Substitutions in a minibinder against a carboxypeptidase regulatory-like domain-containing protein

The target is a carboxypeptidase regulatory-like domain-containing protein.

Target sequence: MIGRVISENTGQPLAHTTVRLAEVVRQGNEGAFVLDTAFSPGDITDDQGYFRFENVDAKEYVIVIGDVYNAYQIISEPSGKARVWKAEPDQVLDVGELRVNLSP

Starting binder sequence: SYSKLAIFYIIMLKLIYDRLKEKVEKRRKELSKEQLIFYEKVLVDLKDFRKLLIDNPNLKDSEIEKYFKIYKPKIFKSPHKGFEIQFFPDNQ

Backbone model:
Amino acid sequence: MIGRVISENTGQPLAHTTVRLAEVVRQGNEGAFVLDTAFSPGDITDDQGYFRFENVDAKEYVIVIGDVYNAYQIISEPSGKARVWKAEPDQVLDVGELRVNLSP
Amino acid sequence: SYSKLAIFYIIMLKLIYDRLKEKVEKRRKELSKEQLIFYEKVLVDLKDFRKLLIDNPNLKDSEIEKYFKIYKPKIFKSPHKGFEIQFFPDNQ
């Protein structure tokens, strides 16, 4: 899985910021996710705001940006519902540009 | 009788419990004592909240949400771990 984080306030890449994947558990159309620091994969954005996860299981995920101990944002649809991405086997999922309202 | 929200929580809490328990058992030797204590408490809280909903079929949605806030693990600003649960689709 690859993507880029952009600060909505500055329009600039959000560098050196934690990105975490929270696994979704689902029953039909309804689901939940659990974000935890022990089991949720994490990466840190580079100088240009890019992040990468390798060997991601073929599951559904929610993306969380920032410091879970301080200030973080769950990537959500305009409705406020957490956005879900589906990882497929042997495919690179590009989530594109993720815009957040976080301070560096 | 169970509300739609209660049925949703009863189902989802079991799925979350089973998945989290599996993760903890697979990596038990890799987790610190403090992490194990925390996740075991989370597992107990998930089970207790689910049992409360099963045993009380006439709870109103506002009461269910109040109990969820009591049982939801509160981890942000904890030095030991971060933990967050969110349910979706949001039926409102």

All structures and binding effects described here are computed, not measured.

1. Problem: What happens when the starting binder changes glycine 82 to isoleucine and phenylalanine 83 to valine? Solution: The pair is computed to be neutral. Gly82 forms backbone hydrogen bonds to target Thr37 and Tyr69, whereas Ile82 only grazes target Val34 and Leu35. Val83 gives up the ring's packing against target Val34 and Asp36. The contacts do not explain why these losses are tolerated. The starting design remains the running best.

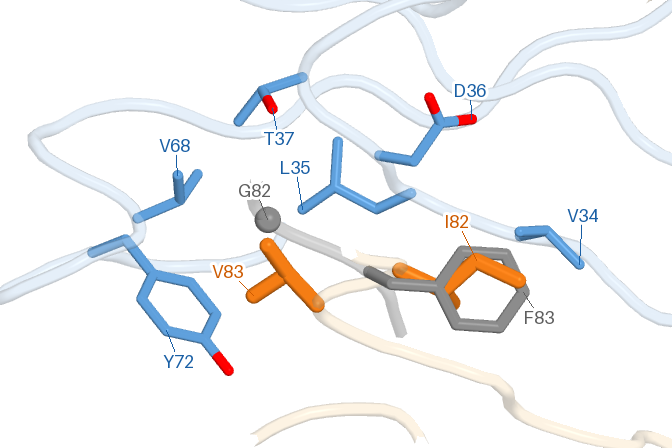
Glycine 82 to isoleucine and phenylalanine 83 to valine, with the old binder overlaid on the new pose, old side chains gray, new ones orange, and target residues including Val34 through Thr37 blue. These views use one predicted model apiece and draw its polar contacts as dashes; the description keeps to bonds found in a majority of the models.

2. Problem: How does the binder fare with glutamate 84 to asparagine in its strand? Solution: The computed effect is neutral, and the mutant is set aside. Asn84 loses the packing against target Leu35 but keeps the backbone hydrogen bond to it, a bond that needs no particular side chain.

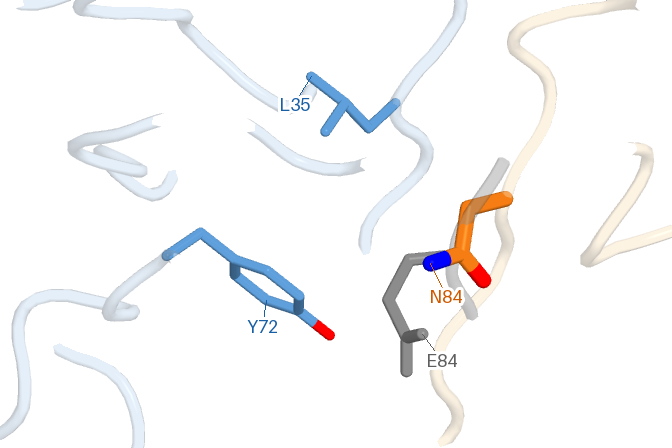
Glutamate 84 to asparagine, beside target Leu35 and Tyr72.

3. Problem: What follows from tyrosine 39 to phenylalanine in the binder's second helix, with asparagine 91 to serine in a loop? Solution: This mutant is computed to be level with the running best and is not kept. Without its hydroxyl, the binder's ring loses its hydrogen bond and packing with target Asp36, but still rests against target Ala38 and Phe39, which may suffice. Binder position 91 has no lasting contact in either form.

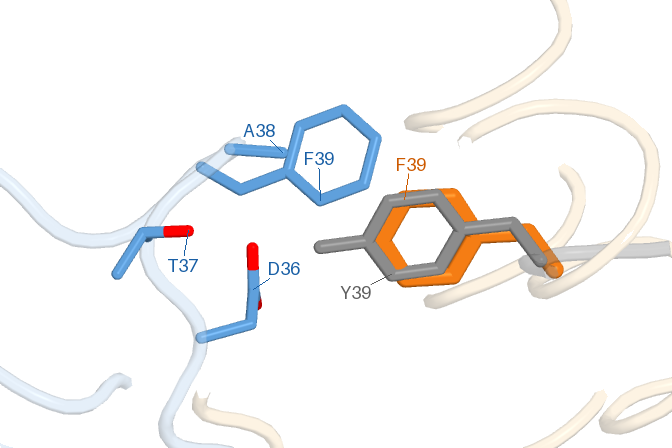
Tyrosine 39 to phenylalanine, near target Asp36, Ala38 and Phe39.

4. Problem: What does methionine 12 to tyrosine do in the binder's first helix? Solution: It is computed to be unfavorable, so methionine stays. Met12 lies against target Val25, Gly31 and Ala32. Tyr12 leaves Val25, reaches target Arg26, and hydrogen-bonds to the backbone of target Gln27 and Glu30, while binder Ile11 loses Gln27. The ring may crowd its neighbor at a cost the new bonds do not repay.

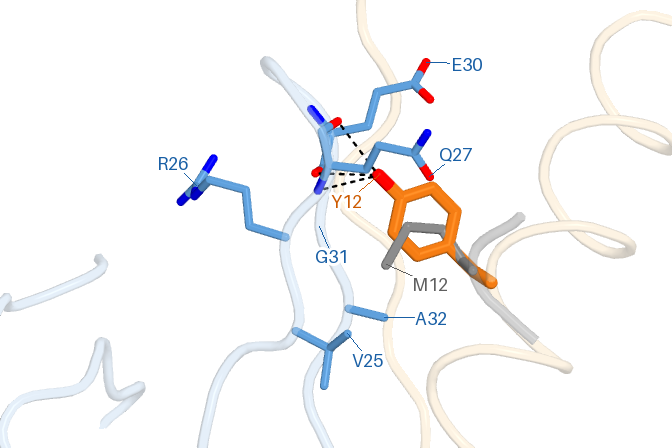
Methionine 12 to tyrosine, among target Val25, Gln27, Glu30 and Ala32.

5. Problem: What comes of arginine 27 to valine in the first helix, with phenylalanine 83 to alanine in the strand? Solution: Together they are computed to be unfavorable and are dropped. Val27 still touches target Phe39 but cannot make arginine's hydrogen bond to the backbone of target Ala38, and binder Leu31 also leaves Phe39. Ala83 keeps target Asp36 but loses Val34. Either substitution could be responsible.

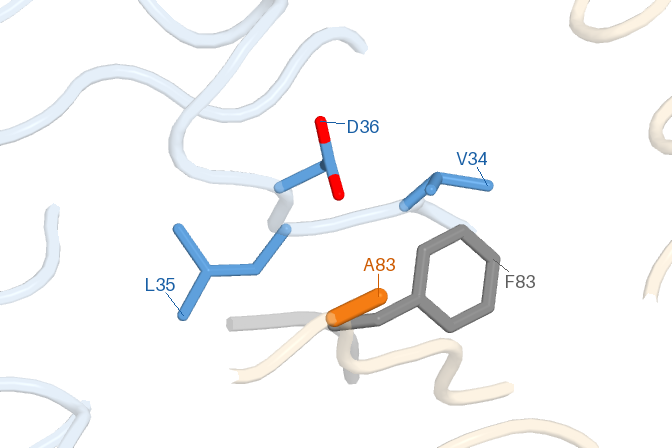
Phenylalanine 83 to alanine, beside target Val34, Leu35 and Asp36.

6. Problem: How about arginine 27 to leucine, with lysine 77 to tyrosine in a binder loop? Solution: This mutant is computed to be unfavorable and is discarded. Position 77 makes no stable contact before or after. Leu27 stays on target Phe39, but the bond to target Ala38 and the packing of binder Leu31 disappear again. Arginine's long side chain may help hold this end of the interface together.

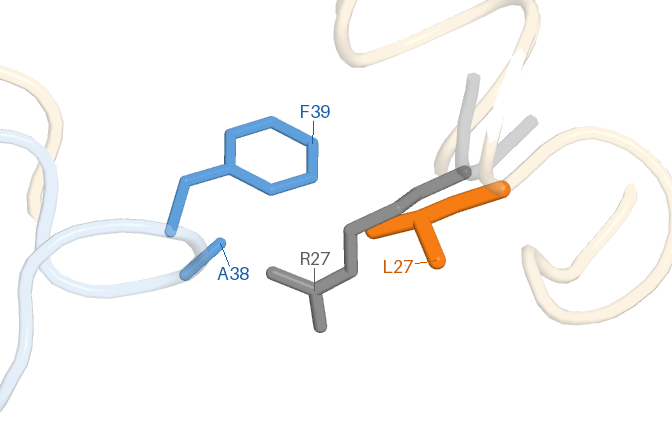
Arginine 27 to leucine, beside target Ala38 and Phe39.

7. Problem: What is the effect of phenylalanine 87 to arginine in the strand and proline 89 to valine just beyond it? Solution: It is computed to be neutral, leaving the running best unchanged. Arg87 loses the ring's packing on target Ala32, while Val89 settles against target Glu30, which proline only brushes. These changes may offset each other. Binder Arg27 also loses its bond to target Ala38, suggesting that this bond alone is not essential.

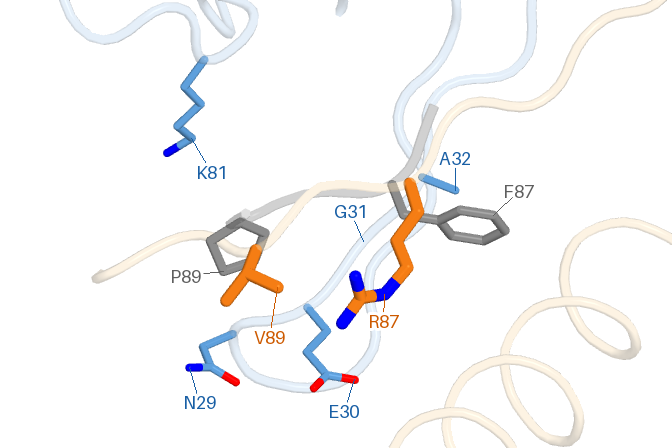
Phenylalanine 87 to arginine and proline 89 to valine, near target Glu30, Gly31 and Ala32.

8. Problem: How does the binder respond to glycine 82 to alanine and glutamate 84 to leucine? Solution: The computed result is neutral, and neither is kept. Ala82 adds packing on target Thr37 and Tyr69, and Leu84 reaches target Tyr72 while holding Leu35. Losses elsewhere may cancel these gains, as binder Arg19 leaves target Val25 and binder Arg27 loses its bond to target Ala38.

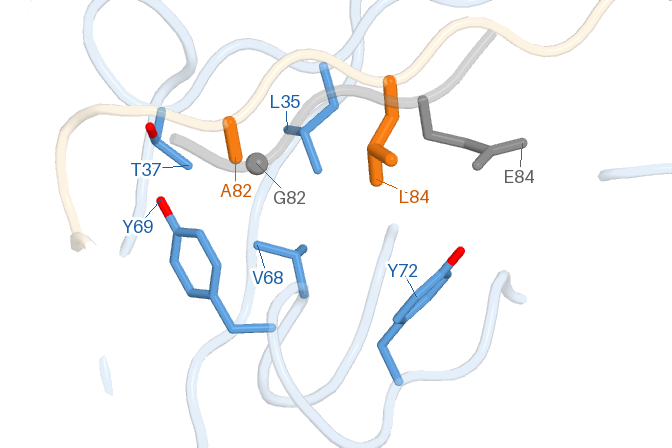
Glycine 82 to alanine and glutamate 84 to leucine, near target Leu35, Thr37, Tyr69 and Tyr72.

9. Problem: What happens with methionine 12 to isoleucine and glycine 82 to phenylalanine? Solution: The pair is computed to be favorable and becomes the running best. Phe82 keeps the backbone bond to target Thr37, loses the one to Tyr69, and spreads its ring across target Leu35, Thr37, Val68 and Tyr69. Of methionine's target partners, Ile12 retains Gly31, while binder Ile16 takes up Val25. Covering a largely nonpolar patch with Phe82 is a plausible cause, though neither substitution is tested alone.

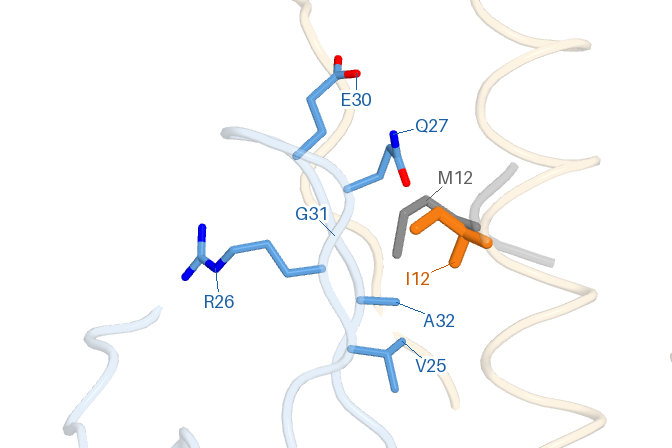
Methionine 12 to isoleucine, near target Val25, Gly31 and Ala32.

10. Problem: What do glutamate 65 to lysine in the third helix and glutamate 84 to serine do to this design? Solution: They are computed to be favorable, and both are carried forward. Ser84 keeps the backbone bond to target Leu35 but lacks the hydrogen bond that Glu84 now makes to target Tyr72. Binder position 65 has no steady partner. The contacts offer no clear explanation, although a more positive binder may suit this acidic target.

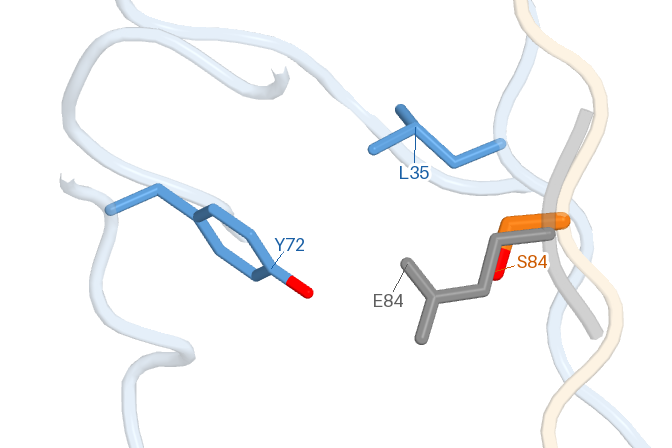
Glutamate 84 to serine, beside target Leu35 and Tyr72.

11. Problem: How do isoleucine 16 to phenylalanine in the first helix and phenylalanine 82 to tyrosine fare? Solution: The mutant is computed to be strongly unfavorable and is dropped. Tyr82 has the same partners as Phe82. Phe16 adds target Ala32 and Phe33 to Val25 and Val34, but binder Ile12 shifts and binder Lys23 loses its salt bridge to target Glu23. The bulk of Phe16 may displace the helix, though a cost from the new hydroxyl cannot be excluded.

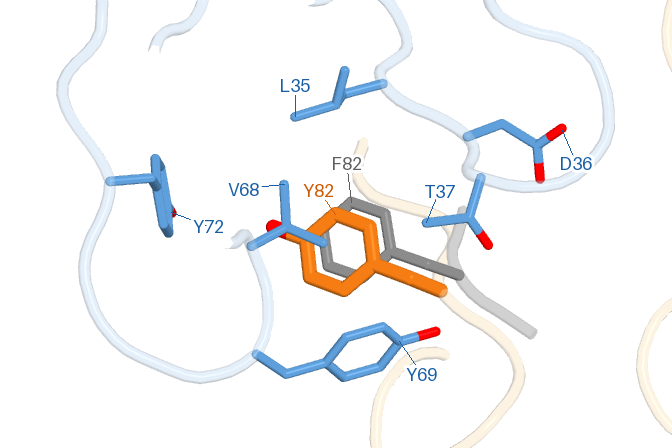
Phenylalanine 82 to tyrosine, among target Leu35, Thr37, Val68 and Tyr69.

12. Problem: What results from lysine 23 to tyrosine in the first helix and isoleucine 85 to methionine in the strand? Solution: The computed outcome is strongly unfavorable, so the running best stands. Lys23 pairs with target Glu23 and lies against target Phe39, while Ile85 only skims target Ala32 through Val34. The mutant cannot be placed reliably on the target, so its contacts are unknown. Tyrosine cannot form the salt bridge, which may contribute.

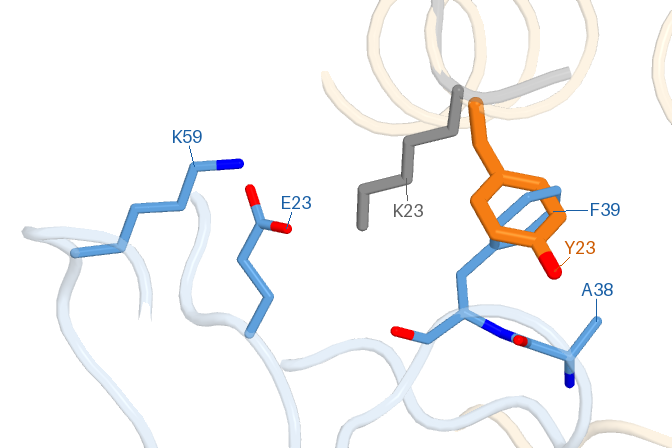
Lysine 23 to tyrosine, with the mutant overlaid on the earlier design's pose, near target Glu23, Phe39 and Lys59.

13. Problem: What about lysine 4 to isoleucine and leucine 20 to methionine, both in the first helix? Solution: This pair is computed to be unfavorable and is not kept. Met20 meets target Phe39 just as Leu20 does, and position 4 has no persistent contact either way. The contacts leave the result unexplained, though methionine's flexibility or the lost positive charge could matter.

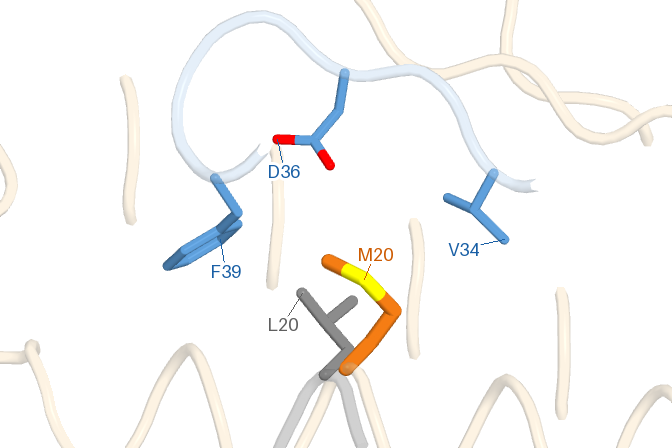
Leucine 20 to methionine, near target Val34, Asp36 and Phe39.

14. Problem: What happens when arginine 27 to isoleucine accompanies phenylalanine 88 to arginine in the strand? Solution: The combination is computed to be strongly unfavorable and is discarded. Phe88 nestles against target Val24, Arg26 and Glu30 through Ala32, with a backbone bond to Gly31. Arg88 trades all this for contact with target Lys81 and a bond to the backbone of target Ala82. Ile27 lacks the bond to target Ala38, and binder Leu31 again leaves target Phe39. Both sites may contribute.

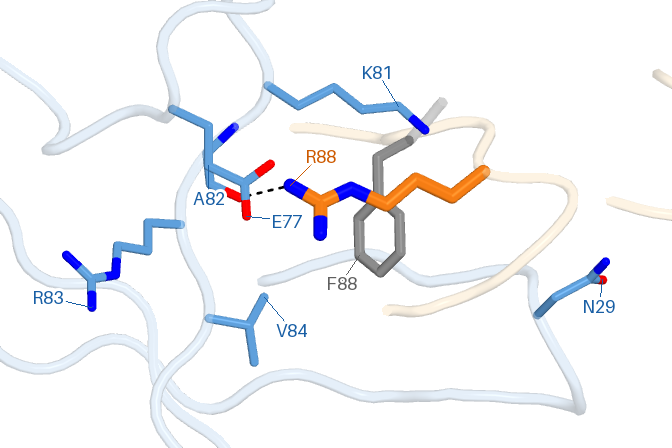
Phenylalanine 88 to arginine, with the old binder overlaid on the new pose, near target Lys81, Ala82 and Val84.

15. Problem: What does lysine 23 to glycine do on its own? Solution: It is computed to be strongly unfavorable, and lysine stays. Gly23 forms no salt bridge with target Glu23 and hardly reaches target Phe39. Lysine probably suits this spot because its charged tip meets the acid while its hydrocarbon stem covers the ring. Glycine may also weaken the helix.

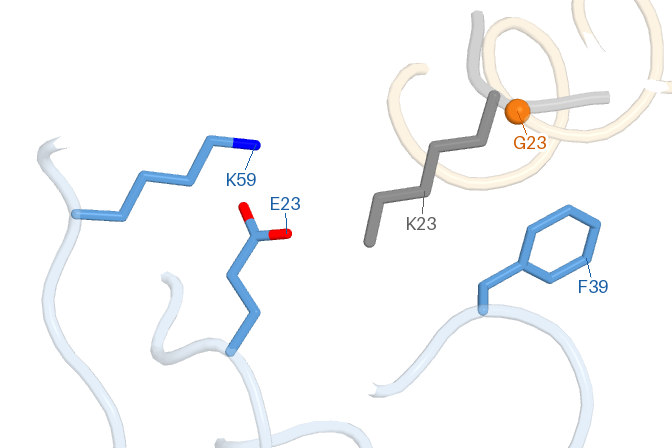
Lysine 23 to glycine, near target Glu23, Phe39 and Lys59.

16. Problem: How does isoleucine 16 to valine compare with the running best? Solution: The substitution is computed to be favorable and is carried forward. Val16 keeps target Val25 and Val34 with one carbon fewer. Binder Ile12 gains target Glu30 and Ala32, and binder Arg19 packs against target Glu23, although binder Phe83 and Phe87 lose some contact. A smaller side chain may let the helix seat more closely, consistent with the unfavorable Phe16 mutant.

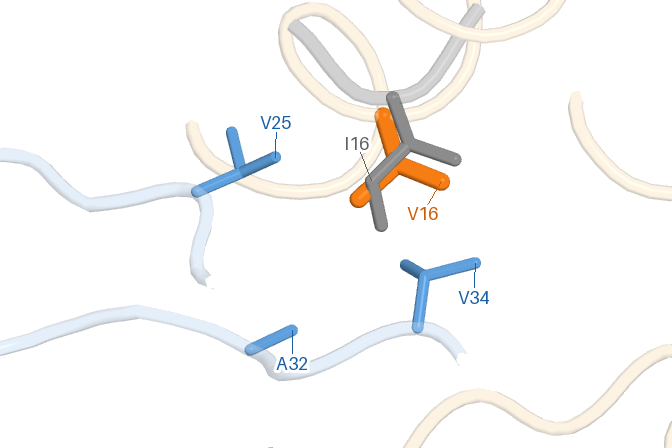
Isoleucine 16 to valine, beside target Val25, Ala32 and Val34.

17. Problem: What is the effect of leucine 15 to lysine in the first helix? Solution: The computed effect is unfavorable, so leucine remains. Lys15 still touches target Val25 and adds Gln27, but binder Ile12 loses target Glu30 and Ala32, and binder Arg19 loses its packing on target Glu23. A charged side chain probably suits the nonpolar Val25 less well and may shift the helix.

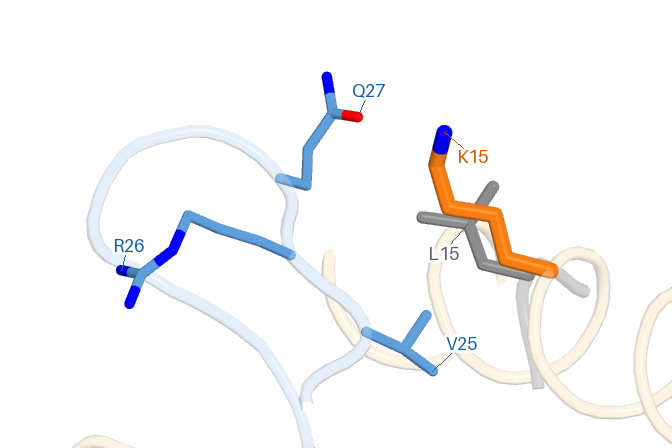
Leucine 15 to lysine, beside target Val25, Arg26 and Gln27.

18. Problem: How does valine 24 to arginine fare, further along the same binder helix? Solution: This mutant is computed to be unfavorable and is set aside. Binder Val24 sits against target Phe39, which Arg24 only grazes. Binder Ile11 and Ile12 lose contacts too. The target's aromatic ring seems to prefer a compact nonpolar neighbor here.

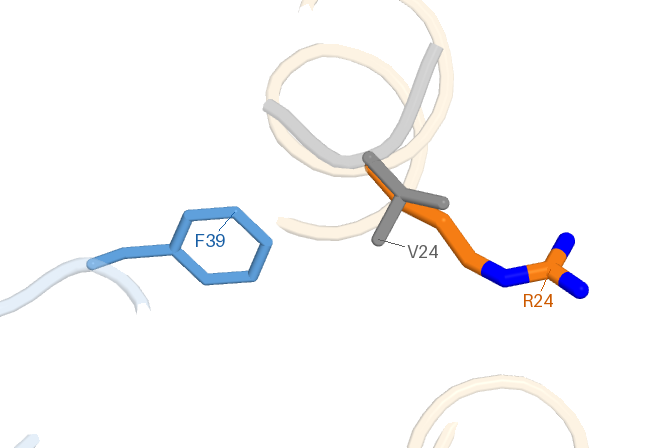
Valine 24 to arginine, beside target Phe39.

19. Problem: What comes of isoleucine 85 to valine in the strand? Solution: It is computed to be neutral and is not kept. Ile85 now rests on target Ala32, whereas the shorter Val85 only brushes target Ala32 through Val34. That packing appears to contribute little.

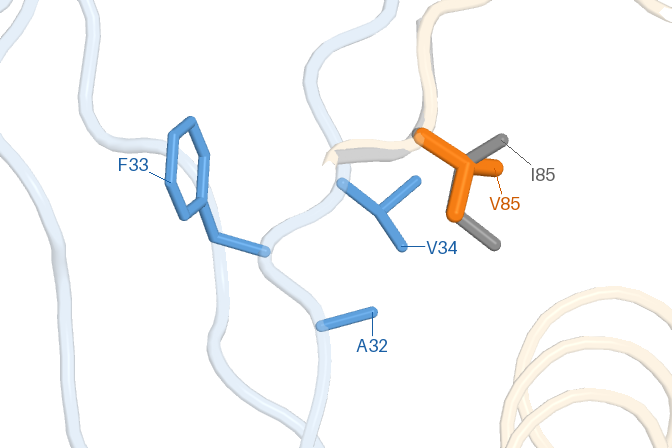
Isoleucine 85 to valine, beside target Ala32, Phe33 and Val34.

The overall best is mutant 16, computed to be far more favorable than the start, with a confidently predicted interface. It carries methionine 12 to isoleucine, isoleucine 16 to valine, glutamate 65 to lysine, glycine 82 to phenylalanine and glutamate 84 to serine.

Final binder sequence: SYSKLAIFYIIILKLVYDRLKEKVEKRRKELSKEQLIFYEKVLVDLKDFRKLLIDNPNLKDSEIKKYFKIYKPKIFKSPHKFFSIQFFPDNQ

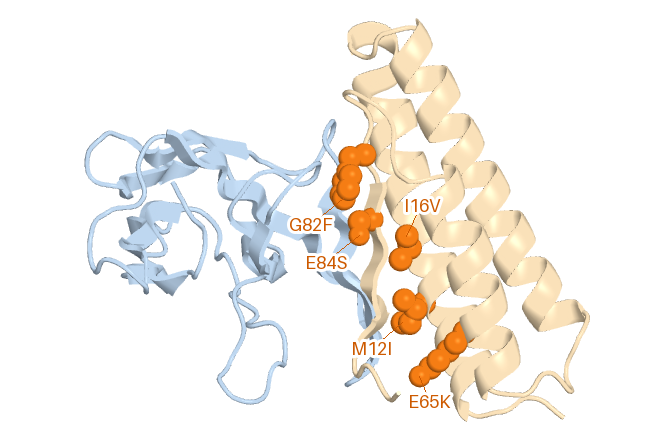
The whole final complex, with the target pale blue, the binder pale orange and the side chains that differ from the start as orange spheres.

The predictions favor a binder that holds this target with a helix and a strand. On the helix, they favor aliphatic side chains at positions 12, 15 and 16, facing the target's stretch from Val25 to Val34, with small valine at 16. Binder Leu20, Val24, Leu31 and Tyr39 surround target Phe39. Beside them, long basic side chains are preferred: Lys23 for its salt bridge to target Glu23, and probably Arg27, although it is only ever replaced alongside another substitution.

Along the strand and the loop before it, the predictions favor backbone hydrogen bonds from binder positions 82, 84, 86 and 88 to target Thr37, Leu35, Phe33 and Gly31. Paired substitutions suggest keeping phenylalanine at both ends, and Ser84 together with Lys65. Binder positions 84, 85 and 87 appear fairly tolerant.

The predictions argue against tyrosine at binder position 12, positive charges at 15 or 24, and the loss of Lys23. Less certainly, they also disfavor a large ring at 16 and arginine at 88. Extra contacts at one position are no guarantee of better predicted binding, especially when its neighbors lose theirs.